Tuning a minibinder against a blue copper domain protein

The target was a blue (type 1) copper domain-containing protein from Ahniella affigens, possibly a single domain of it. The site was a largely nonpolar surface of strands and loops, extending into the proline-rich C-terminal tail. The structures and all effects on binding described here came from prediction, not from experiment.

Target sequence: MTPQMPCFARFRLRLPLVAVTLLTISNWASAGFDPCAGGSGPVFTVTNQGAGSYVVNGVLDPTLTLVRGCTYPFNITANGHPFVIKTIREAGSDNAYDNGIVGNRTEIGTMTWTVQASTPNVLYYVCEIHTAMSAPINFIDAPPEPPLFASDFE

Starting binder, 63 residues: MATITADDDGNIFVVTADGERWVARFEREPGEPVQLPAIWVDDEGRVYLYVARRDRWRYARRV

Modelled complex:
């Protein structure tokens, strides 16, 4: 269910700015609704804490939520711990999910993931060697318009 | 590019491409691992966060 937020609901400006958006000049500065945070998703920096956990953006084995249609760079420094996107949450060389991914199984380097429309609702990142170094990844479609007022959800 | 991180208390921290810093909170159930949400930016420049497992939206607050 998508609540339709008309672009004119931003009436605080009182002007038909849809017609005048060309006049604002700084298109990137007046970013509209962008499910990919500016054309690509956030960058994930991946390191490891021994053989016990990945550290993703400073967090131990976080569960991620990614949006189909977005591209996500993963900058990996986890020597000895190949970072694999898999269909099951188990170490090993089987069940890698490669669709849309450049650099699956990287230990040091960049994995770039353009999340395809066909992506299942759940996948996992897993070290090829250490099952404990793993967490789920949840996938959503680009969502409908966000809620109009933050206070409605406090 | 934006960056996102979290602490152990469920606070989510975002730095958007323009360098602005944002915070929101997703309370965790006991035993749940930390979750990094998806990020959106609205036409007023506000940061929204979404966690699929909780089916929850939050507006982040600029710090």
């Amino acid at each position: 269910m998508t609540p339709q937020m008309p672009c004119f609901a931003r009436f605080r400006l009182r002007l038909p700015l849809v017609a005048v958006t060309l006049l604002t000049i700084s298109n990137w500065a007046s970013a509209g609704f962008d499910p990919c945070a500016g054309g690509s998703g956030p960058v994930f920096t991946v390191t490891n804490q021994g053989a016990g956990s990945y550290v993703v953006n400073g967090v131990l084995d976080p569960t991620l939520t990614l949006v189909r249609g977005c591209t996500y760079p993963f900058n990996i420094t986890a020597n000895g711990h190949p970072f694999v996107i898999k269909t099951i949450r188990e170490a090993g060389s089987d069940n890698a999910y490669d669709n849309g991914i450049v650099g699956n199984r990287t230990e040091i380097g960049t994995m770039t993931w353009t999340v395809q429309a066909s992506t299942p609702n759940v996948l996992y990142y897993v070290c090829e060697i250490h099952t404990a170094m793993s967490a789920p990844i949840n996938f959503i479609d680009a969502p409908p318009e966000p809620p109009l007022f933050a206070s409605d959800f406090e | 590019m934006a960056t996102i991180t979290a602490d152990d208390d469920g606070n989510i921290f975002v730095v958007t491409a323009d360098g602005e810093r944002w915070v929101a909170r997703f309370e965790r159930e006991p035993g749940e691992p930390v979750q990094l949400p998806a990020i959106w930016v609205d036409d007023e420049g506000r940061v929204y966060l979404y966690v699929a497992r909780r089916d929850r939206w939050r507006y982040a607050r600029r710090v």

In the starting model, the binder's N-terminus ran along target P42, V43 and N57, and its 34–38 loop lay against target 62–65, with backbone hydrogen bonds in both places. Binder W40, Y48, Y50, W57 and Y59 faced target F33, P35, V67, I140 and the tail. Each candidate was built on, and compared with, the best design so far, called the template.

1. Against the target, the A6L, Y59V candidate was predicted to perform far worse than the template. Binder L6 gained contact with target V59, but the short valine at binder 59 left target A150 and only grazed D152. The binder shifted, and its T5 lost a hydrogen bond to the target N57 backbone. Either substitution could have been responsible.

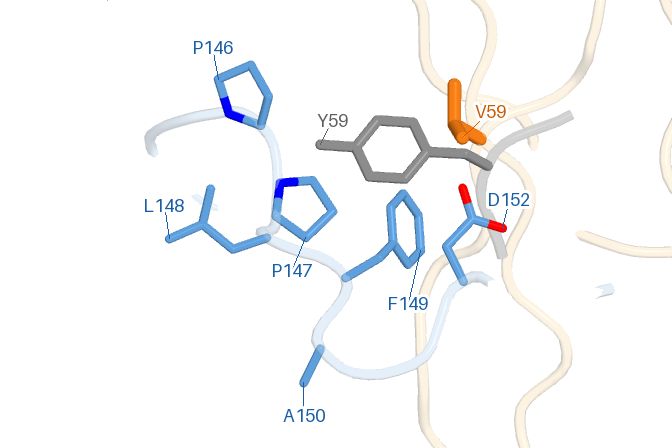
Y59V near target A150 and D152, with the old side chain gray, the new one orange and target residues blue. Dashes in these pictures mark polar contacts in a single prediction; the text goes by what most predictions agree on, which may be fewer bonds.

2. With D42E and Y59F, predicted binding came out far weaker. Binder D42 had only brushed target G32 and F33, while Y59 had rested on A150. The candidate could not be placed reliably, so there were no new contacts to explain why such conservative changes cost so much.

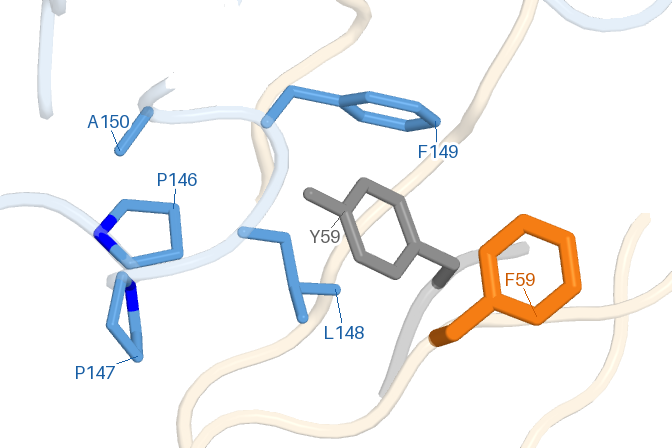
Y59F beside target P147, F149 and A150.

3. Predicted binding strength for the W40Y, Y48G candidate seemed level with the template, which was retained. The smaller ring at binder 40 kept target F33, P35 and P143 but gave up D34, V67 and I140. Glycine at 48 lost target P146, while binder R58 picked up D152. The lost contacts were apparently dispensable here, or were offset.

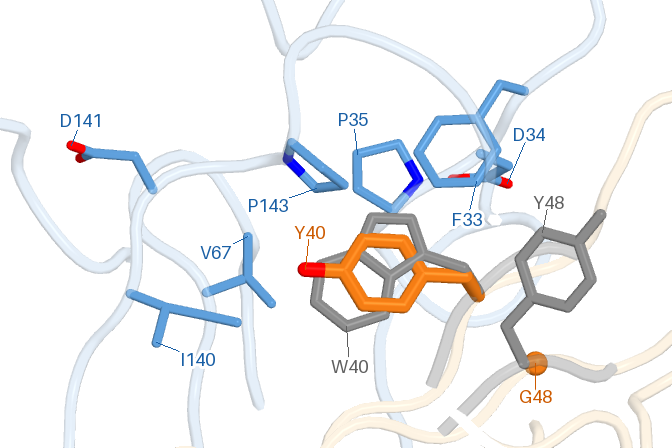
W40Y and Y48G, with target F33, P35, V67, I140 and P143.

4. I4K with A52G made predicted binding far weaker, and left the binder's position uncertain. Binder I4 had covered target P42 and hydrogen-bonded to N57 through its backbone, and A52 had touched target N138. A charged lysine plausibly suited the proline surface poorly, though glycine may also have loosened its loop.

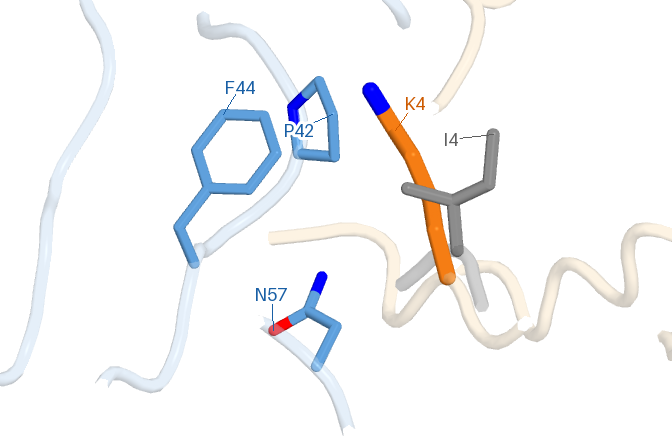
I4K laid onto the earlier design's pose, near target P42, F44 and N57.

5. The P37Q, D42M candidate performed far worse in the prediction, with no dependable binding mode. Binder P37 had scarcely met target T65, and D42 was just as marginal at G32 and F33. Direct contacts therefore explained little, although proline may have held the binder loop in shape.

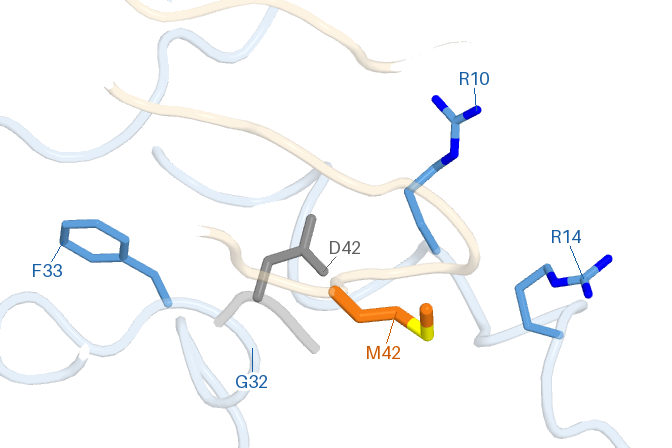
D42M near target G32 and F33.

6. With P33F and L36H, modelled binding came out far weaker, and the binder found no convincing position. Its P33 had been peripheral, near target D61 and T63. L36, however, had sat against target P62 and L64 while its backbone paired with T63 and T65. Putting a polar histidine there was a likely cost, though the proline was lost too.

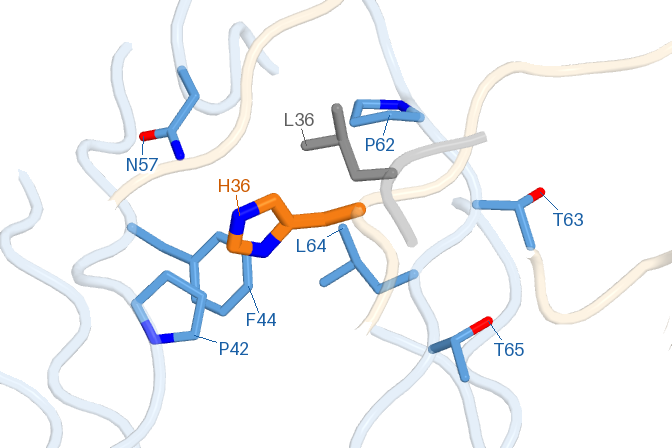
L36H laid onto the earlier design's pose, beside target P62, T63, L64 and T65.

7. Predicted binding strength for the I39M, D43E candidate seemed higher, and it became the template. Binder M39 kept target P42 but released A37, and E43 let go of G32. The binder shifted, bringing W57 onto target I140 while T5 and V41 lost their hydrogen bonds to the target N57 and D34 backbones. Better seating of W57 may have helped, but the contacts did not clearly explain the gain.

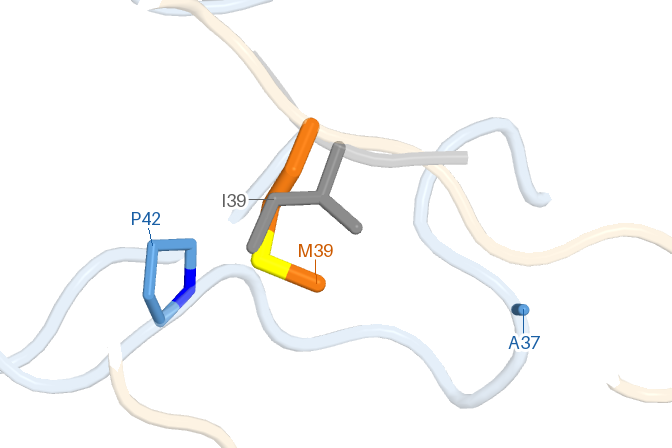
I39M beside target A37 and P42.

8. P37N with Y50F made predicted binding far weaker, with no trustworthy complex to inspect. Binder P37 had lain at the edge of target T65, and Y50 against I140. Phenylalanine kept the ring, so the missing hydroxyl or the missing proline could have mattered. The earlier loss with P37Q pointed tentatively to the proline.

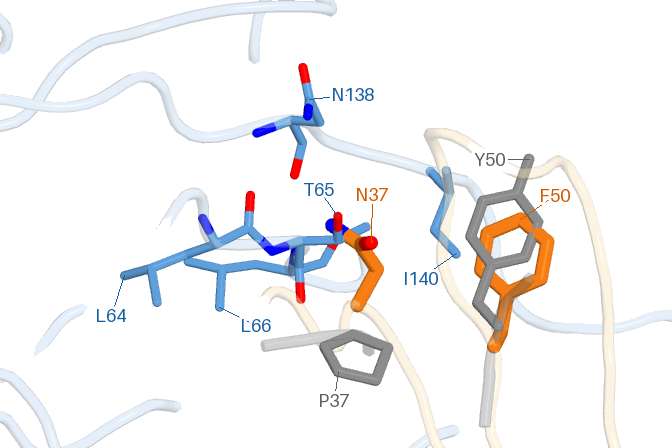
Y50F and P37N laid onto the earlier design's pose, near target T65, N138 and I140.

9. Against the target, the A2S, L36I candidate was predicted to outperform the template, and replaced it. Binder S2 kept the backbone hydrogen bond to target V43 and added contact with P42. I36 preserved the leucine's contacts with target P62 and L64 and its pairing with T63 and T65. Binder T5 regained its bond to target N57, and Y59 returned to A150. A β-branched residue favors an extended backbone, which may have helped, but the two effects were not separable.

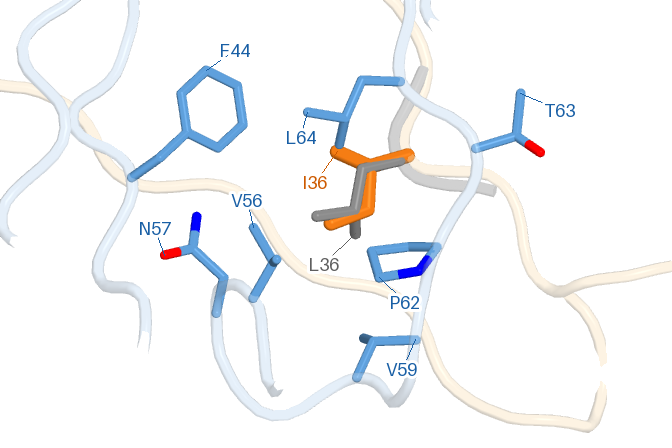
L36I among target V59, P62, T63 and L64.

10. With W40F and W57L, predicted binding came out weaker. Binder W57 had spanned target V67, I140 and P143, whereas leucine met only P147. F40 took up V67 and I140, kept P35 and P143, and lost F33, while the shift moved binder M39 from target P42 to A37. One phenyl ring evidently could not do the work of both tryptophans.

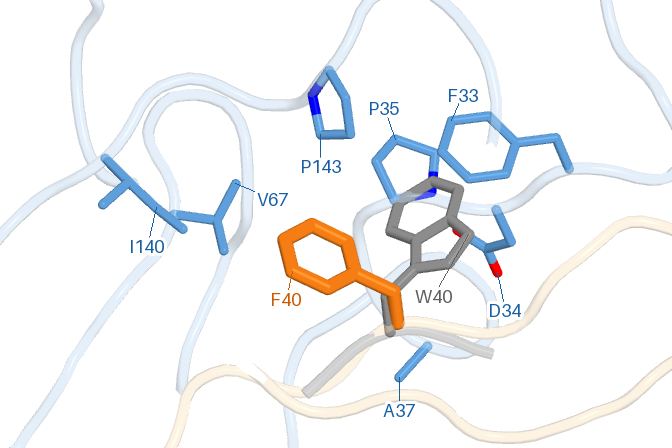
W40F among target F33, P35, V67, I140 and P143.

11. Computed binding strength for the R56P, W57M candidate seemed far lower. Binder 56 had no lasting target contact before or after, and M57 lost the tryptophan's hold on target V67, I140 and P143. The binder moved, gaining contacts through Y50 and A52 but pulling M39 off target P42. Losing the indole probably hurt, and proline may also have distorted the strand.

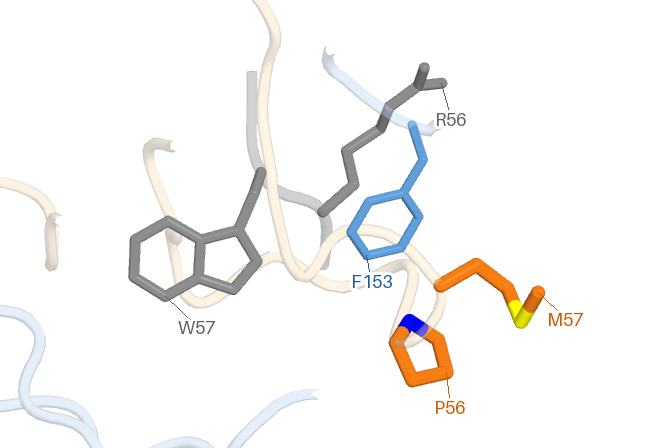
W57M and R56P, with the old binder laid onto the new pose and target F153 drawn.

12. I36L with Y59R made predicted binding weaker. The restored leucine made the same contacts as isoleucine. Binder R59 traded target A150 and S151 for F149, and W57 lost target V67. This suggested that the tail preferred tyrosine, although the reversion may have contributed.

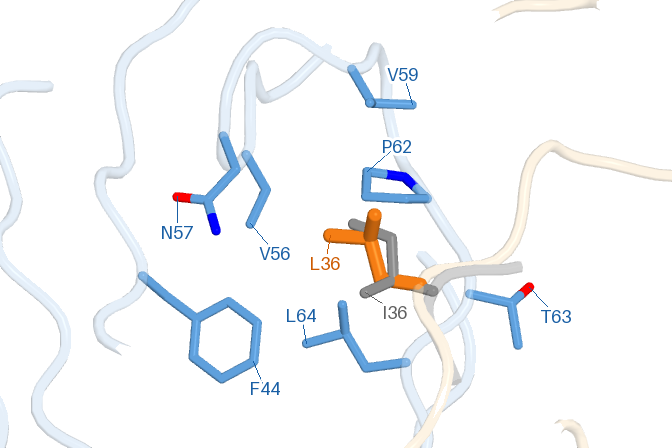
I36L among target V59, P62, T63 and L64.

13. The A38V, E43M candidate performed far worse in the model. Binder V38 extended from target T65 to V67, while position 43 stayed marginal, skimming G32 instead of F33. The binder shifted and made new contacts, including a backbone bond from A6 to target N57, but S2, T5 and I36 lost their bonds to target V43, N57 and T65. The larger valine may have levered the paired backbones apart.

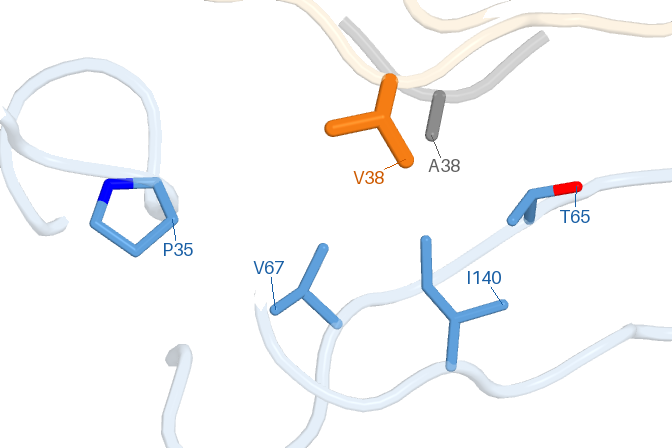
A38V near target P35, T65, V67 and I140.

14. With D42V and Y59F, predicted binding came out far weaker. Binder V42 reached target F33, where aspartate had made no persistent contact, and F59 still lay on A150 and S151. However, the binder moved and its W57 left target V67 and I140. Every replacement of D42 had accompanied a large loss, hinting at a structural role, though Y59F remained a suspect.

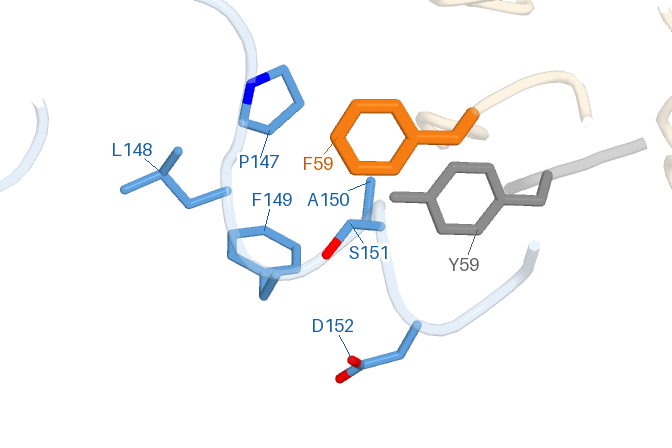
Y59F beside target F149, A150, S151 and D152.

15. Predicted binding strength for the T5E, Y59R candidate seemed lower. Glutamate at binder 5 lost the threonine's hydrogen bond to the target N57 backbone and only grazed that residue. R59 left target A150 and S151 to form a salt bridge with D152, and binder W40 gained a hydrogen bond to the target D34 backbone. An exposed salt bridge is often worth little, and these gains apparently did not cover the losses.

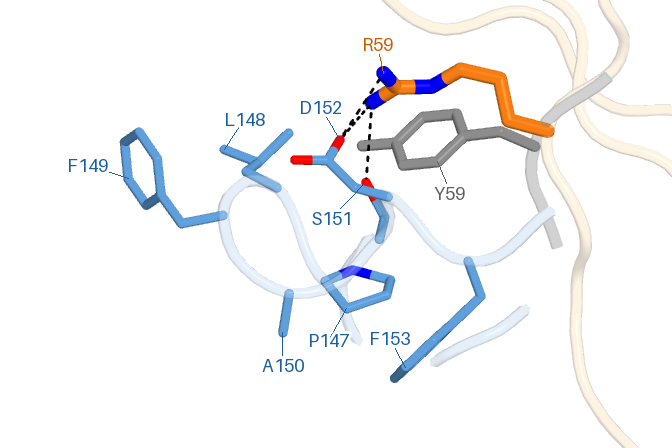
Y59R near target A150, S151, D152 and F153.

16. E43D with Y59R made predicted binding weaker. Binder 43 remained at the fringe of target F33, now brushing G32 too, and A52 gained target N138. R59 replaced the ring's contacts with a backbone hydrogen bond to target S151. Arginine had found a different partner each time, suggesting that it had no settled place on the tail.

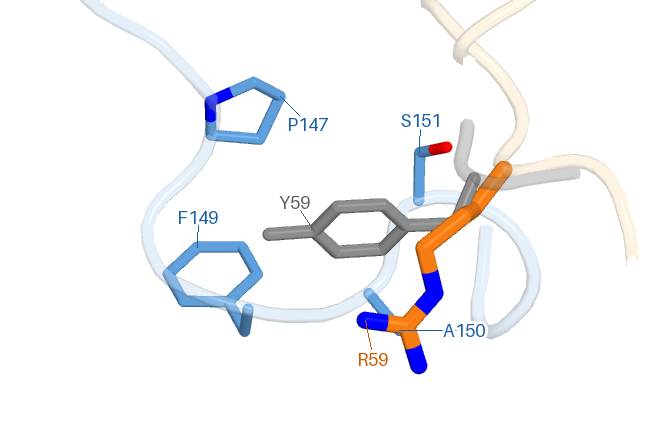
Y59R near target F149, A150 and S151.

17. Against the target, the Q35F, Y48T candidate was predicted to do far worse, and could not be positioned with any certainty. Binder Q35 had rested on target T63, and Y48 on P147. Since an earlier template had tolerated glycine at 48 alongside W40Y, suspicion fell more on the bulky phenylalanine in the paired loop, without proving it.

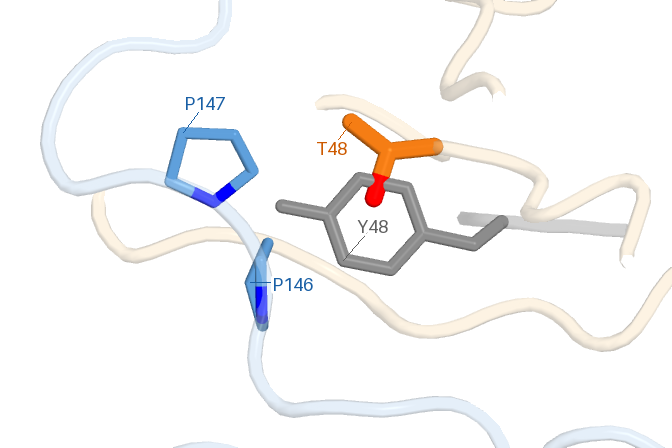
Y48T beside target P146 and P147.

18. With I4V and I36F, modelled binding came out weaker. Binder V4 kept the contact with target P42 and the backbone bond to N57. F36 kept the isoleucine's contacts and added target F44, V56, N57 and V59. Yet binder W57 lost target V67 and I140, with W40 taking up I140. Filling one pocket may have unseated the neighboring patch, though the smaller V4 could also have cost something.

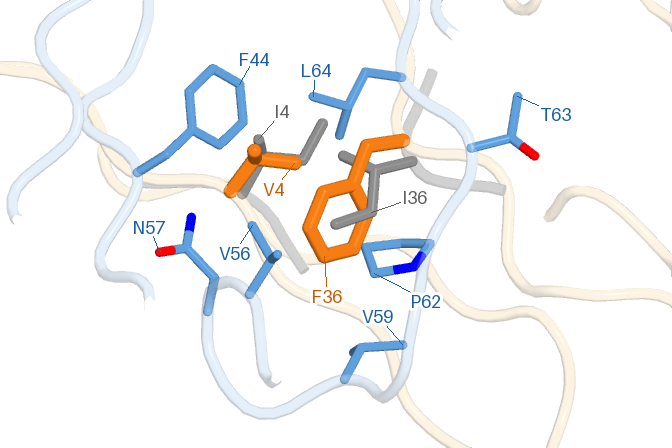
I36F and I4V, with target F44, V56, N57, V59, P62 and L64.

19. Predicted binding strength for the E43G, A60L candidate seemed far lower. Binder E43 and A60 had made only glancing contact with target F33 and F153, respectively, and neither replacement held on to the target. Binder Y59 also lost target A150. These small changes hardly accounted for so large a drop.

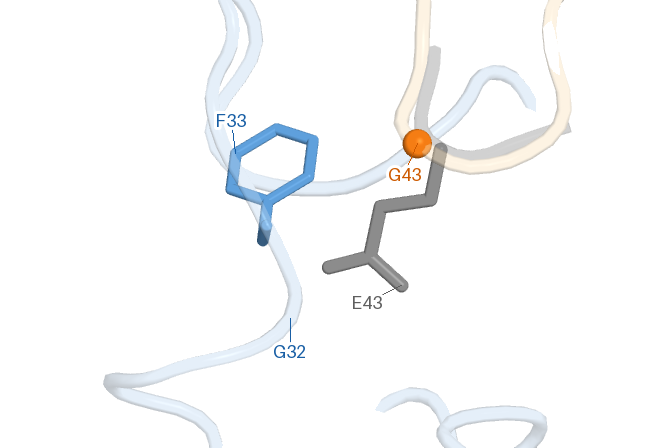
E43G near target G32 and F33.

The best design was candidate 9, which carried A2S, L36I, I39M and D43E. It was predicted to bind far better than the starting design, with a confidently modelled interface.

Final binder: MSTITADDDGNIFVVTADGERWVARFEREPGEPVQIPAMWVDEEGRVYLYVARRDRWRYARRV

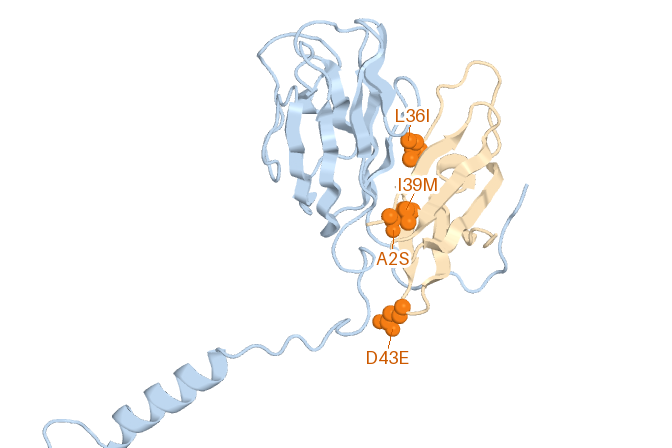
The whole final complex, with the target pale blue, the binder pale orange and the side chains that differ from the start as orange spheres.

The predictions favored a binder that paired its backbone with the target's and covered the adjoining nonpolar surface. Binder S2, I4 and T5 held target V43 and N57, while V34 and I36 paired with target T63 and T65. The favored side chains there were small at 2 and 38, aliphatic at 4 and 36, and a short hydrogen-bonding threonine at 5, with methionine at 39 against target P42. Tryptophan at binder 57 suited target V67, I140 and P143, and tyrosine at 59 suited A150 and S151. Position 40 carried an aromatic ring over target F33, P35 and P143, with tyrosine apparently tolerated, and Y50 covered target I140.

Because substitutions always came in pairs, the cautions remained inferences. The predictions argued against charge at binder 4, histidine at 36, extra bulk at 35, 36 or 38, a smaller residue at 57, and arginine at 59. They also favored leaving P37 and D42 alone, despite their slight contact with the target. New contacts were generally a poor trade when they came with broken backbone pairing or a displaced W57.